# Side-chain changes in a minibinder against a DUF1642 protein

The target, a DUF1642 domain-containing protein from Alkalicoccobacillus: MKAVCIETGDTALLQEQKEYFIFPNGESHVYVSKFDNQGAHFGCYEKDFFQEIVEEDPVRPPEPPELNPDLEHGQVYKAFLVWTSKRGFWSLEGKHYYLKQHDKVSSQVWFYEDPECKKLRGIFQKHYFTDYEPIETIPQKEEQALVEESPPELLPEEDWEQMSLF

The starting binder, 71 residues long: QNIYEEIYDILKKFGLKDEAEQIYYHLRNYVSYEAGIEFLKRLRKAAEKNKDPEDLRSDAFKILKEFLKRQ

Computed backbone of the complex, before any changes:
Amino acid sequence: MKAVCIETGDTALLQEQKEYFIFPNGESHVYVSKFDNQGAHFGCYEKDFFQEIVEEDPVRPPEPPELNPDLEHGQVYKAFLVWTSKRGFWSLEGKHYYLKQHDKVSSQVWFYEDPECKKLRGIFQKHYFTDYEPIETIPQKEEQALVEESPPELLPEEDWEQMSLF
Amino acid sequence: QNIYEEIYDILKKFGLKDEAEQIYYHLRNYVSYEAGIEFLKRLRKAAEKNKDPEDLRSDAFKILKEFLKRQ
Repeated sequence: MKAVCIETGDTALLQEQKEYFIFPNGESHVYVSKFDNQGAHFGCYEKDFFQEIVEEDPVRPPEPPELNPDLEHGQVYKAFLVWTSKRGFWSLEGKHYYLKQHDKVSSQVWFYEDPECKKLRGIFQKHYFTDYEPIETIPQKEEQALVEESPPELLPEEDWEQMSLF
Repeated sequence: QNIYEEIYDILKKFGLKDEAEQIYYHLRNYVSYEAGIEFLKRLRKAAEKNKDPEDLRSDAFKILKEFLKRQ
């Protein structure tokens, strides 16, 4: 849960007006983290140091049923992204992506923006997608070529452009 | 200094905070701390090389995929 720090209790670890993730610890305290993960907390503080952020969400489609189709490893699938769990990913919904079965997690897929699988976009649960359709493999010759060759001729680091895009 | 915080900060600088959460969960669950240090080194190089957030995002996930296969 996101919250704004409204009181620091004289600790240097908290800043007033800064947003944190809080996780309940009993009736009167919370674990506090810079990340949306309780295991990454940096301490336990009084609940009253924080004001919960109540966000009004737009009307959203329901989460799809947890179906876990068997996908062939290495096979590319085209599928439609129906729903995501995080606000930051909602703009990705309503589009087709190109999927491969995750290497370790049977319920998850790698999803790509292109059918050649060159622009890896991320990892989602299988049930976030619908209309799975296997597609013909786009010829991808680099996997064989990389086995023997030293992988990179190092690309020159001649690009000294600034990282000000953010 | 926590390596996961630095990984987060690098990706957040490119506007990739939600992607950083996905990478964090996978590193925490499936990648040893020692391999995580190497992931950070690779991520720093990718961040220096790429100007576009989309390219860094793709590289970051490709590096993650490589590390997950080793496990």

The site centers on target strand residues W110, R121, G122 and I123, together with helical F89 and loop residues such as K86, V105 and L120. The binder meets it mainly through helices 2 and 4. All structures and binding effects here are computed, not measured.

## F14L, E19Q and E54Y

This mutant is predicted to bind much more weakly than the start. In helix 2, binder E19 packs against target F89 and forms a salt bridge with R121, whereas neutral Q19 only grazes R121 in a shifted pose. Binder positions 14 and 54 make no stable contact either way, so the lost charge pair is a plausible cause.

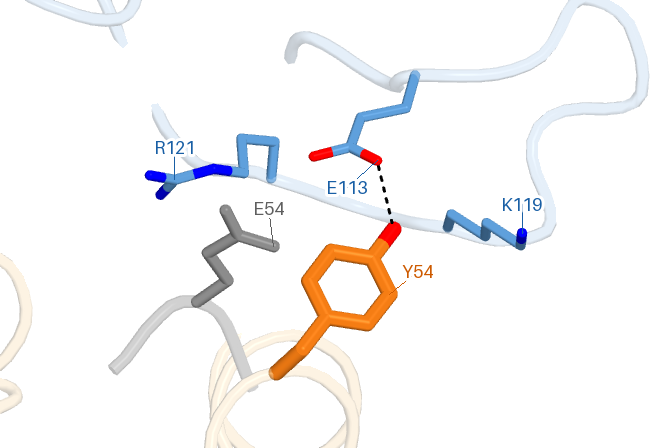
E54Y near target E113, K119 and R121, with the old side chain gray, the new one orange and target residues blue. In every panel, a dashed line is a polar contact in that particular model; the text follows the consensus of the predictions, so the two can differ.

## Y8F, D52F and F61I

The calculation strongly disfavors these changes and yields no reliable pose. Binder Y8 originally rests against target F35, while D52 lies in a loop without lasting contact. From helix 4, binder F61 covers target L120 through I123, a stretch that the smaller, branched isoleucine may fill poorly.

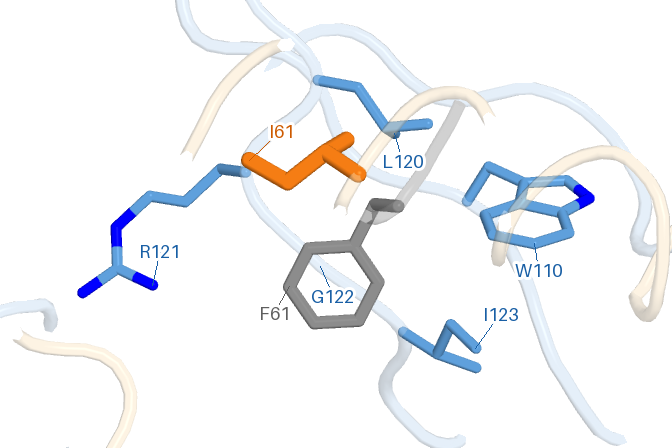
F61I overlaid on the earlier pose, with target W110 and L120 through I123.

## Y25H and K51F

Predicted binding is much weaker, and the mutant cannot be placed with confidence. Binder Y25 only brushes target N37 in the starting design, and loop residue K51 has no stable partner. Those contacts do not explain the result.

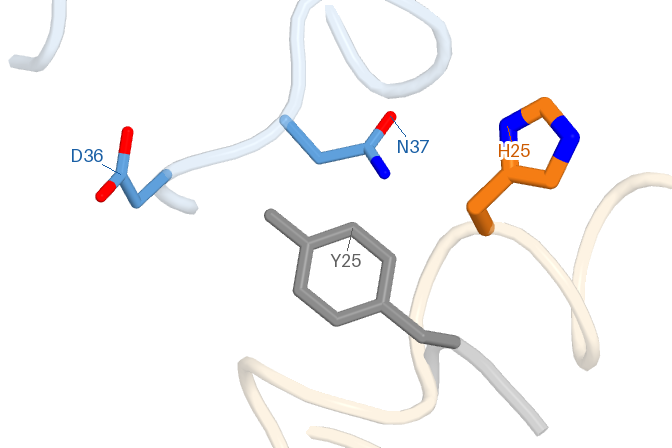
Y25H overlaid on the earlier pose, with target D36 and N37.

## Q22K and F61L

This pair is strongly disfavored by the calculation, with no dependable pose. Binder Q22 in helix 2 lies against target F89 and hydrogen-bonds to the I123 backbone. Lysine may suit that backbone poorly and brings positive charge toward a basic region, while leucine lacks the broad ring of binder F61.

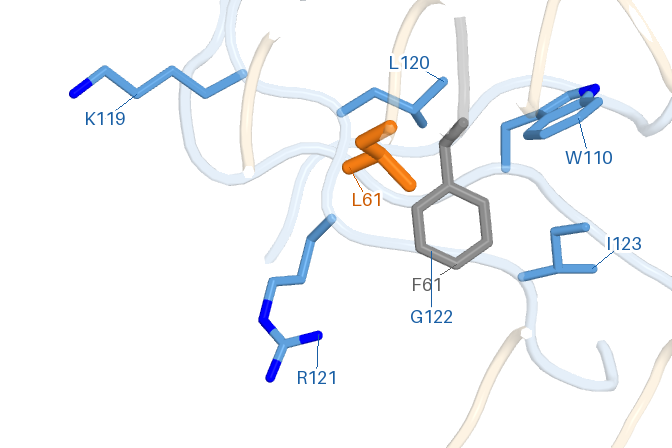
F61L overlaid on the earlier pose, with target W110 and K119 through I123.

## Y24I, F61N and K65L

The mutant is predicted to bind far more weakly. Binder N61 keeps target L120 and hydrogen-bonds to the R121 backbone, but no longer covers G122 or I123. Binder L65 packs on target W110 and L120 without lysine's salt bridge to D103, and I24 loses tyrosine's faint contacts. The shifted pose also breaks binder E19's bridge to target R121. New hydrogen bonds to the target's N37 and G88 apparently cannot compensate.

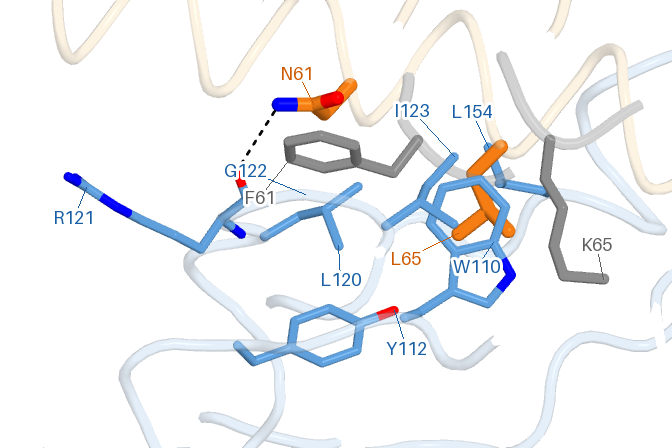
F61N and K65L with target W110, Y112 and L120 through I123.

## E5D, F14K and Q22L

Predicted binding is far weaker, and the pose is uncertain. In helix 1, binder E5 scarcely reaches target K34 and F14 has no stable contact. Leucine at binder position 22 cannot reproduce glutamine's hydrogen bond to the target I123 backbone, a likely contributor.

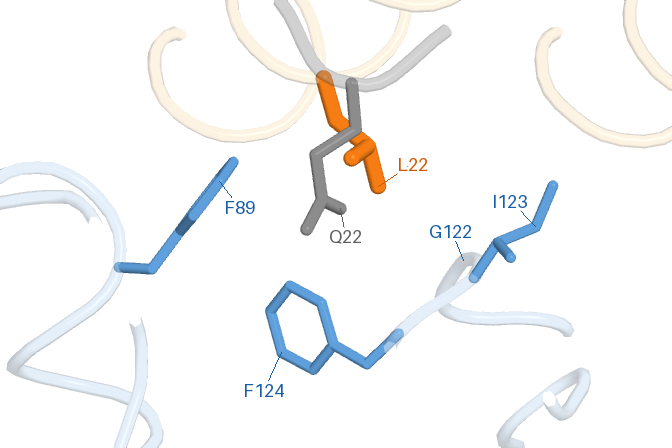
Q22L with target F89, G122, I123 and F124.

## E21D, R28I and K69F

These changes are heavily disfavored by the calculation. The shorter binder D21 retains the salt bridge to target K86, though the pose moves. Binder I28 loses arginine's slight contact with target G39 and A40, and F69 hardly reaches target D103, where lysine packs. Such modest losses offer no clear explanation.

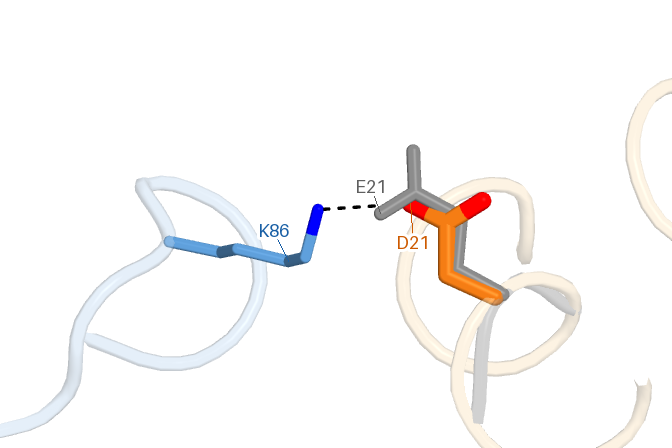
E21D and target K86, with the old binder overlaid on the new pose.

## H26Q, S58N and K62Q

This mutant is predicted to bind more tightly and becomes the best design so far. In helix 2, binder Q26 preserves histidine's hydrogen bond to target Q108 and its packing on I123, and adds a hydrogen bond to H102. A flexible amide can both donate and accept, which may suit these polar neighbors.

In helix 4, binder N58 still bonds to the target L120 backbone and Q62 still packs on L120, but neither bonds to K118 in this shifted pose. Removing a lysine near target K118 and K119 could also ease repulsion. No single change can be credited, and all three carry forward.

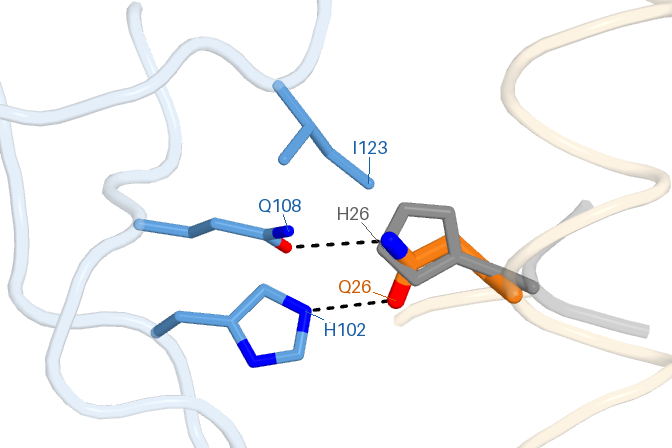
H26Q with target H102, Q108 and I123.

## E19W, N58M and F61Q

Against the new best design so far, predicted binding is much weaker, in a different pose. Binder W19 trades target F89 and the R121 salt bridge for a hydrogen bond to the L120 backbone, and M58 loses asparagine's bond to that backbone. Binder Q61 engages target K118 through L120, abandoning R121 through I123. New polar contacts seem a poor substitute for the original arrangement.

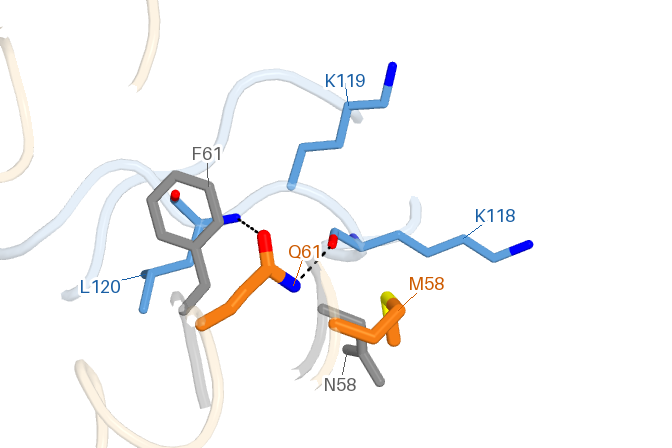
F61Q and N58M with target K118, K119 and L120, the old binder overlaid on the new pose.

## D18G, F61Y and Q62S

The calculation strongly disfavors this mutant. Binder Y61 keeps phenylalanine's contacts and adds target W110, but G18 gives up packing on target K86 and F89, and S62 scarcely reaches L120. The shortened side chains, glycine's poor helix propensity or tyrosine's hydroxyl could each be responsible. The pose shifts, adding contacts with target K34 and F35.

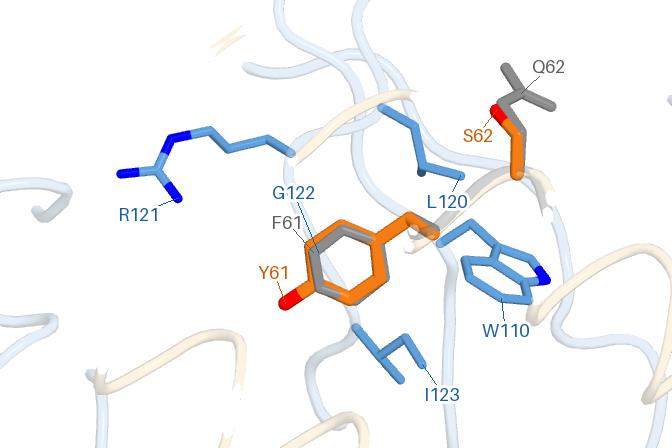
F61Y and Q62S with target W110 and L120 through I123, the old binder overlaid on the new pose.

## E21R and Q71D

Predicted binding is essentially unchanged, and neither change is kept. Reversing the charge at binder position 21 removes the salt bridge to target K86, and terminal D71 loses the backbone hydrogen bond to target K104. Both links may be dispensable, or binder Y8's new packing on target W160 in the shifted pose may offset them.

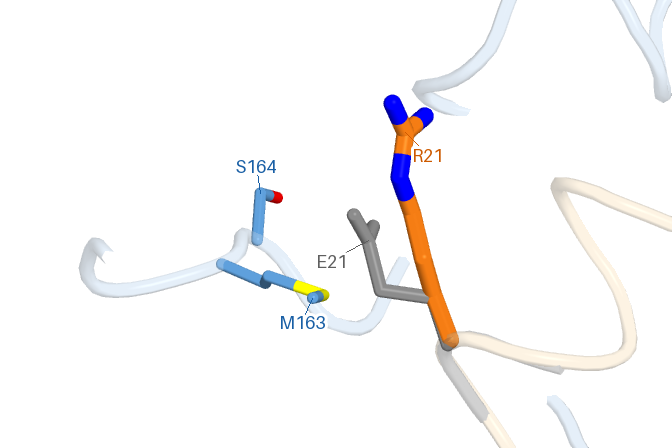
E21R near target M163 and S164, with the old binder overlaid on the new pose.

## Y30F and L68I

This pair is favored by the calculation, and the mutant becomes the best design so far. Without its hydroxyl, the ring at binder position 30 packs on target K104 as well as V105. In helix 4, binder I68 keeps leucine's contact with target W110 and adds H102. The pose shifts, and both changes may improve the nonpolar fit against this target loop, although their effects cannot be separated.

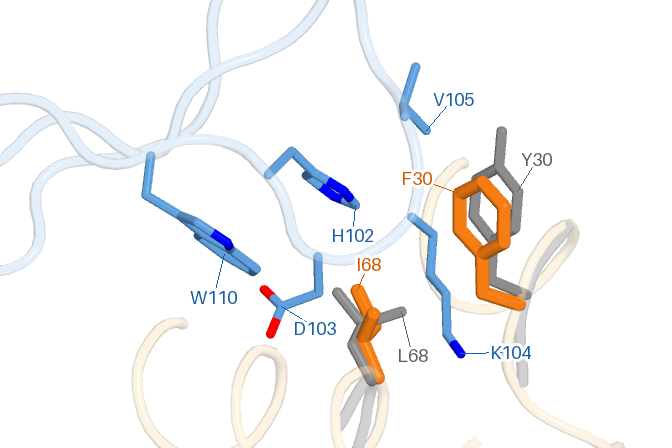
Y30F and L68I with target H102 through V105 and W110, the old binder overlaid on the new pose.

## N2S, Q26L and F30V

With these changes, the binder is predicted to bind far more weakly and has no trustworthy pose. Leucine cannot make binder Q26's hydrogen bonds to target H102 and Q108, and valine may be too short to replace F30 against target K104 and V105. Binder N2 has no stable contact to lose.

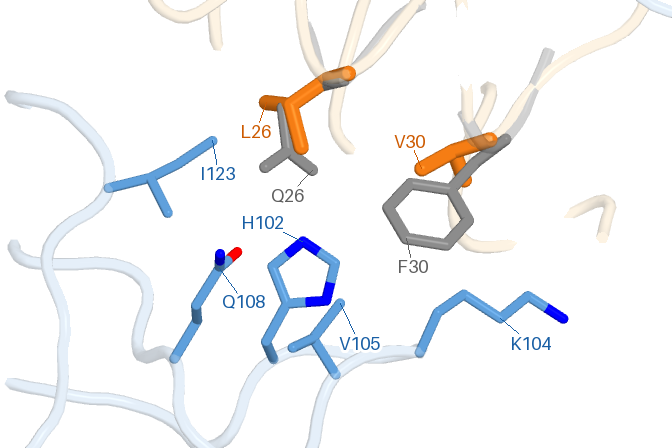
Q26L and F30V overlaid on the earlier pose, with target H102, K104, V105, Q108 and I123.

## Y4F, Y33F and K65F

The mutant is strongly disfavored by the calculation. Binder positions 4 and 33 stay out of steady contact, and F65 packs on target W110 and L120, as lysine now does. However, the pose shifts, breaking binder R57's salt bridge to target E113 and the bond that N58 makes to the K118 backbone in the best design so far. The bulky ring may displace helix 4.

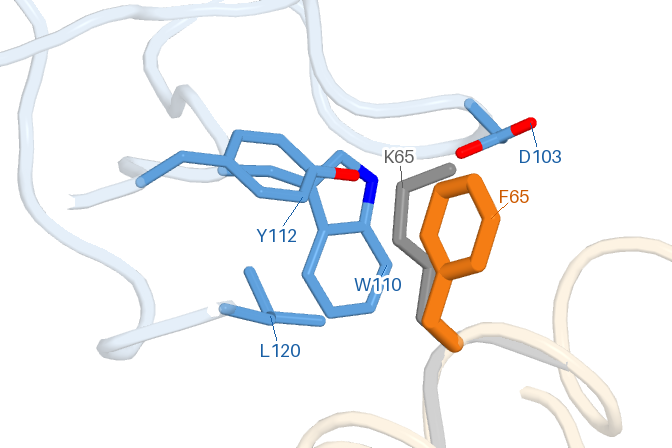
K65F with target D103, W110, Y112 and L120, the old binder overlaid on the new pose.

## R28V, R42K and L64F

Predicted binding is much weaker, with no convincing pose. Neither binder arginine has a stable target contact beforehand. Binder L64 in helix 4 sits against target W110, where phenylalanine may be too bulky, although valine could also destabilize helix 2.

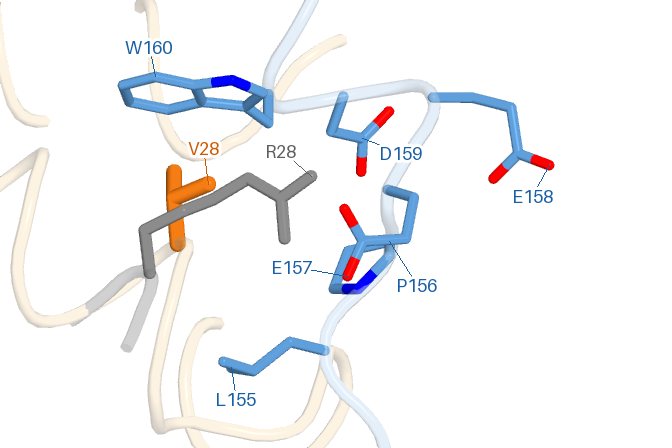
R28V overlaid on the earlier pose, with target L155 through W160.

## R57W and K65M

This mutant is predicted to bind much more weakly. Binder W57 keeps packing on target R121, bonds to its backbone and removes a like-charge pairing, but sacrifices the salt bridge to E113. Binder M65 retains target W110 and L120. As the pose shifts, binder E19 also loses its bridge to target R121, so the loss of charge pairs probably outweighs the gains.

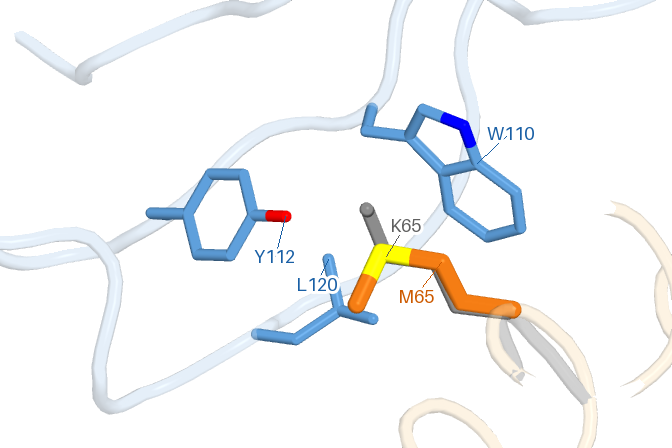
K65M with target W110, Y112 and L120, the old binder overlaid on the new pose.

## Q22L, S32Y and F61Y

The calculation heavily disfavors this combination and leaves its pose unresolved. Binder S32 is a loop residue without stable contact. Y61 is compatible with a pose in an earlier mutant, whereas both L22 mutants lack one, which casts suspicion on losing the hydrogen bond to target I123.

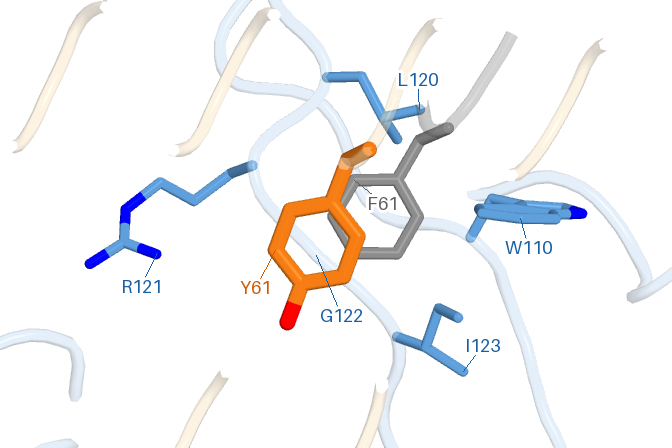
F61Y with target W110 and L120 through I123.

## The resulting design

The best design overall carries H26Q, Y30F, S58N, K62Q and L68I: QNIYEEIYDILKKFGLKDEAEQIYYQLRNFVSYEAGIEFLKRLRKAAEKNKDPEDLRNDAFQILKEFIKRQ

Its predicted binding is much stronger than that of the start, with a confidently modelled interface. Binder Y24 and Y25 now both pack on target W160, and Y24 also meets M163.

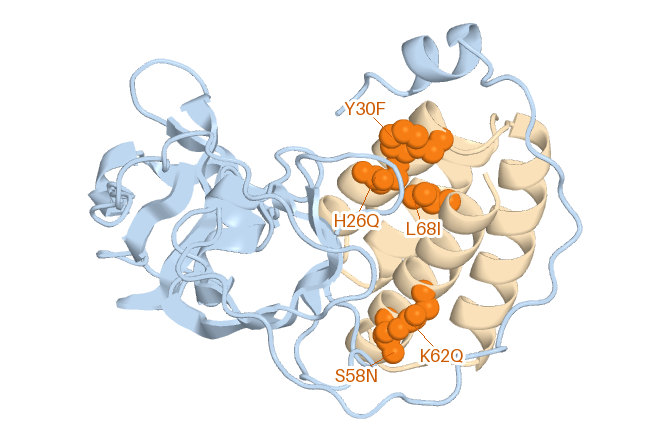
The final complex, with the target pale blue, the binder pale orange and side chains that differ from the start as orange spheres.

## What the target wants

Since the changes come in groups, preferences at single positions are inferences. In binder helix 2, the predictions favor glutamine at 22 for the target I123 backbone, glutamine at 26 for H102 and Q108, and phenylalanine at 30 against K104 and V105. In helix 4, they favor phenylalanine at 61 across target L120 through I123, aliphatic residues at 64 and 68 against W110, lysine at 65, and neutral amides at 58 and 62 beside L120.

The predictions also favor keeping the salt bridges from binder E19 to target R121 and from binder R57 to target E113, while the bridge from binder E21 appears more expendable. They disfavor every mutant that replaces binder Q22, F61 or K65, and those that trade a hydrogen-bonding amide at 26 or 58 for a nonpolar side chain.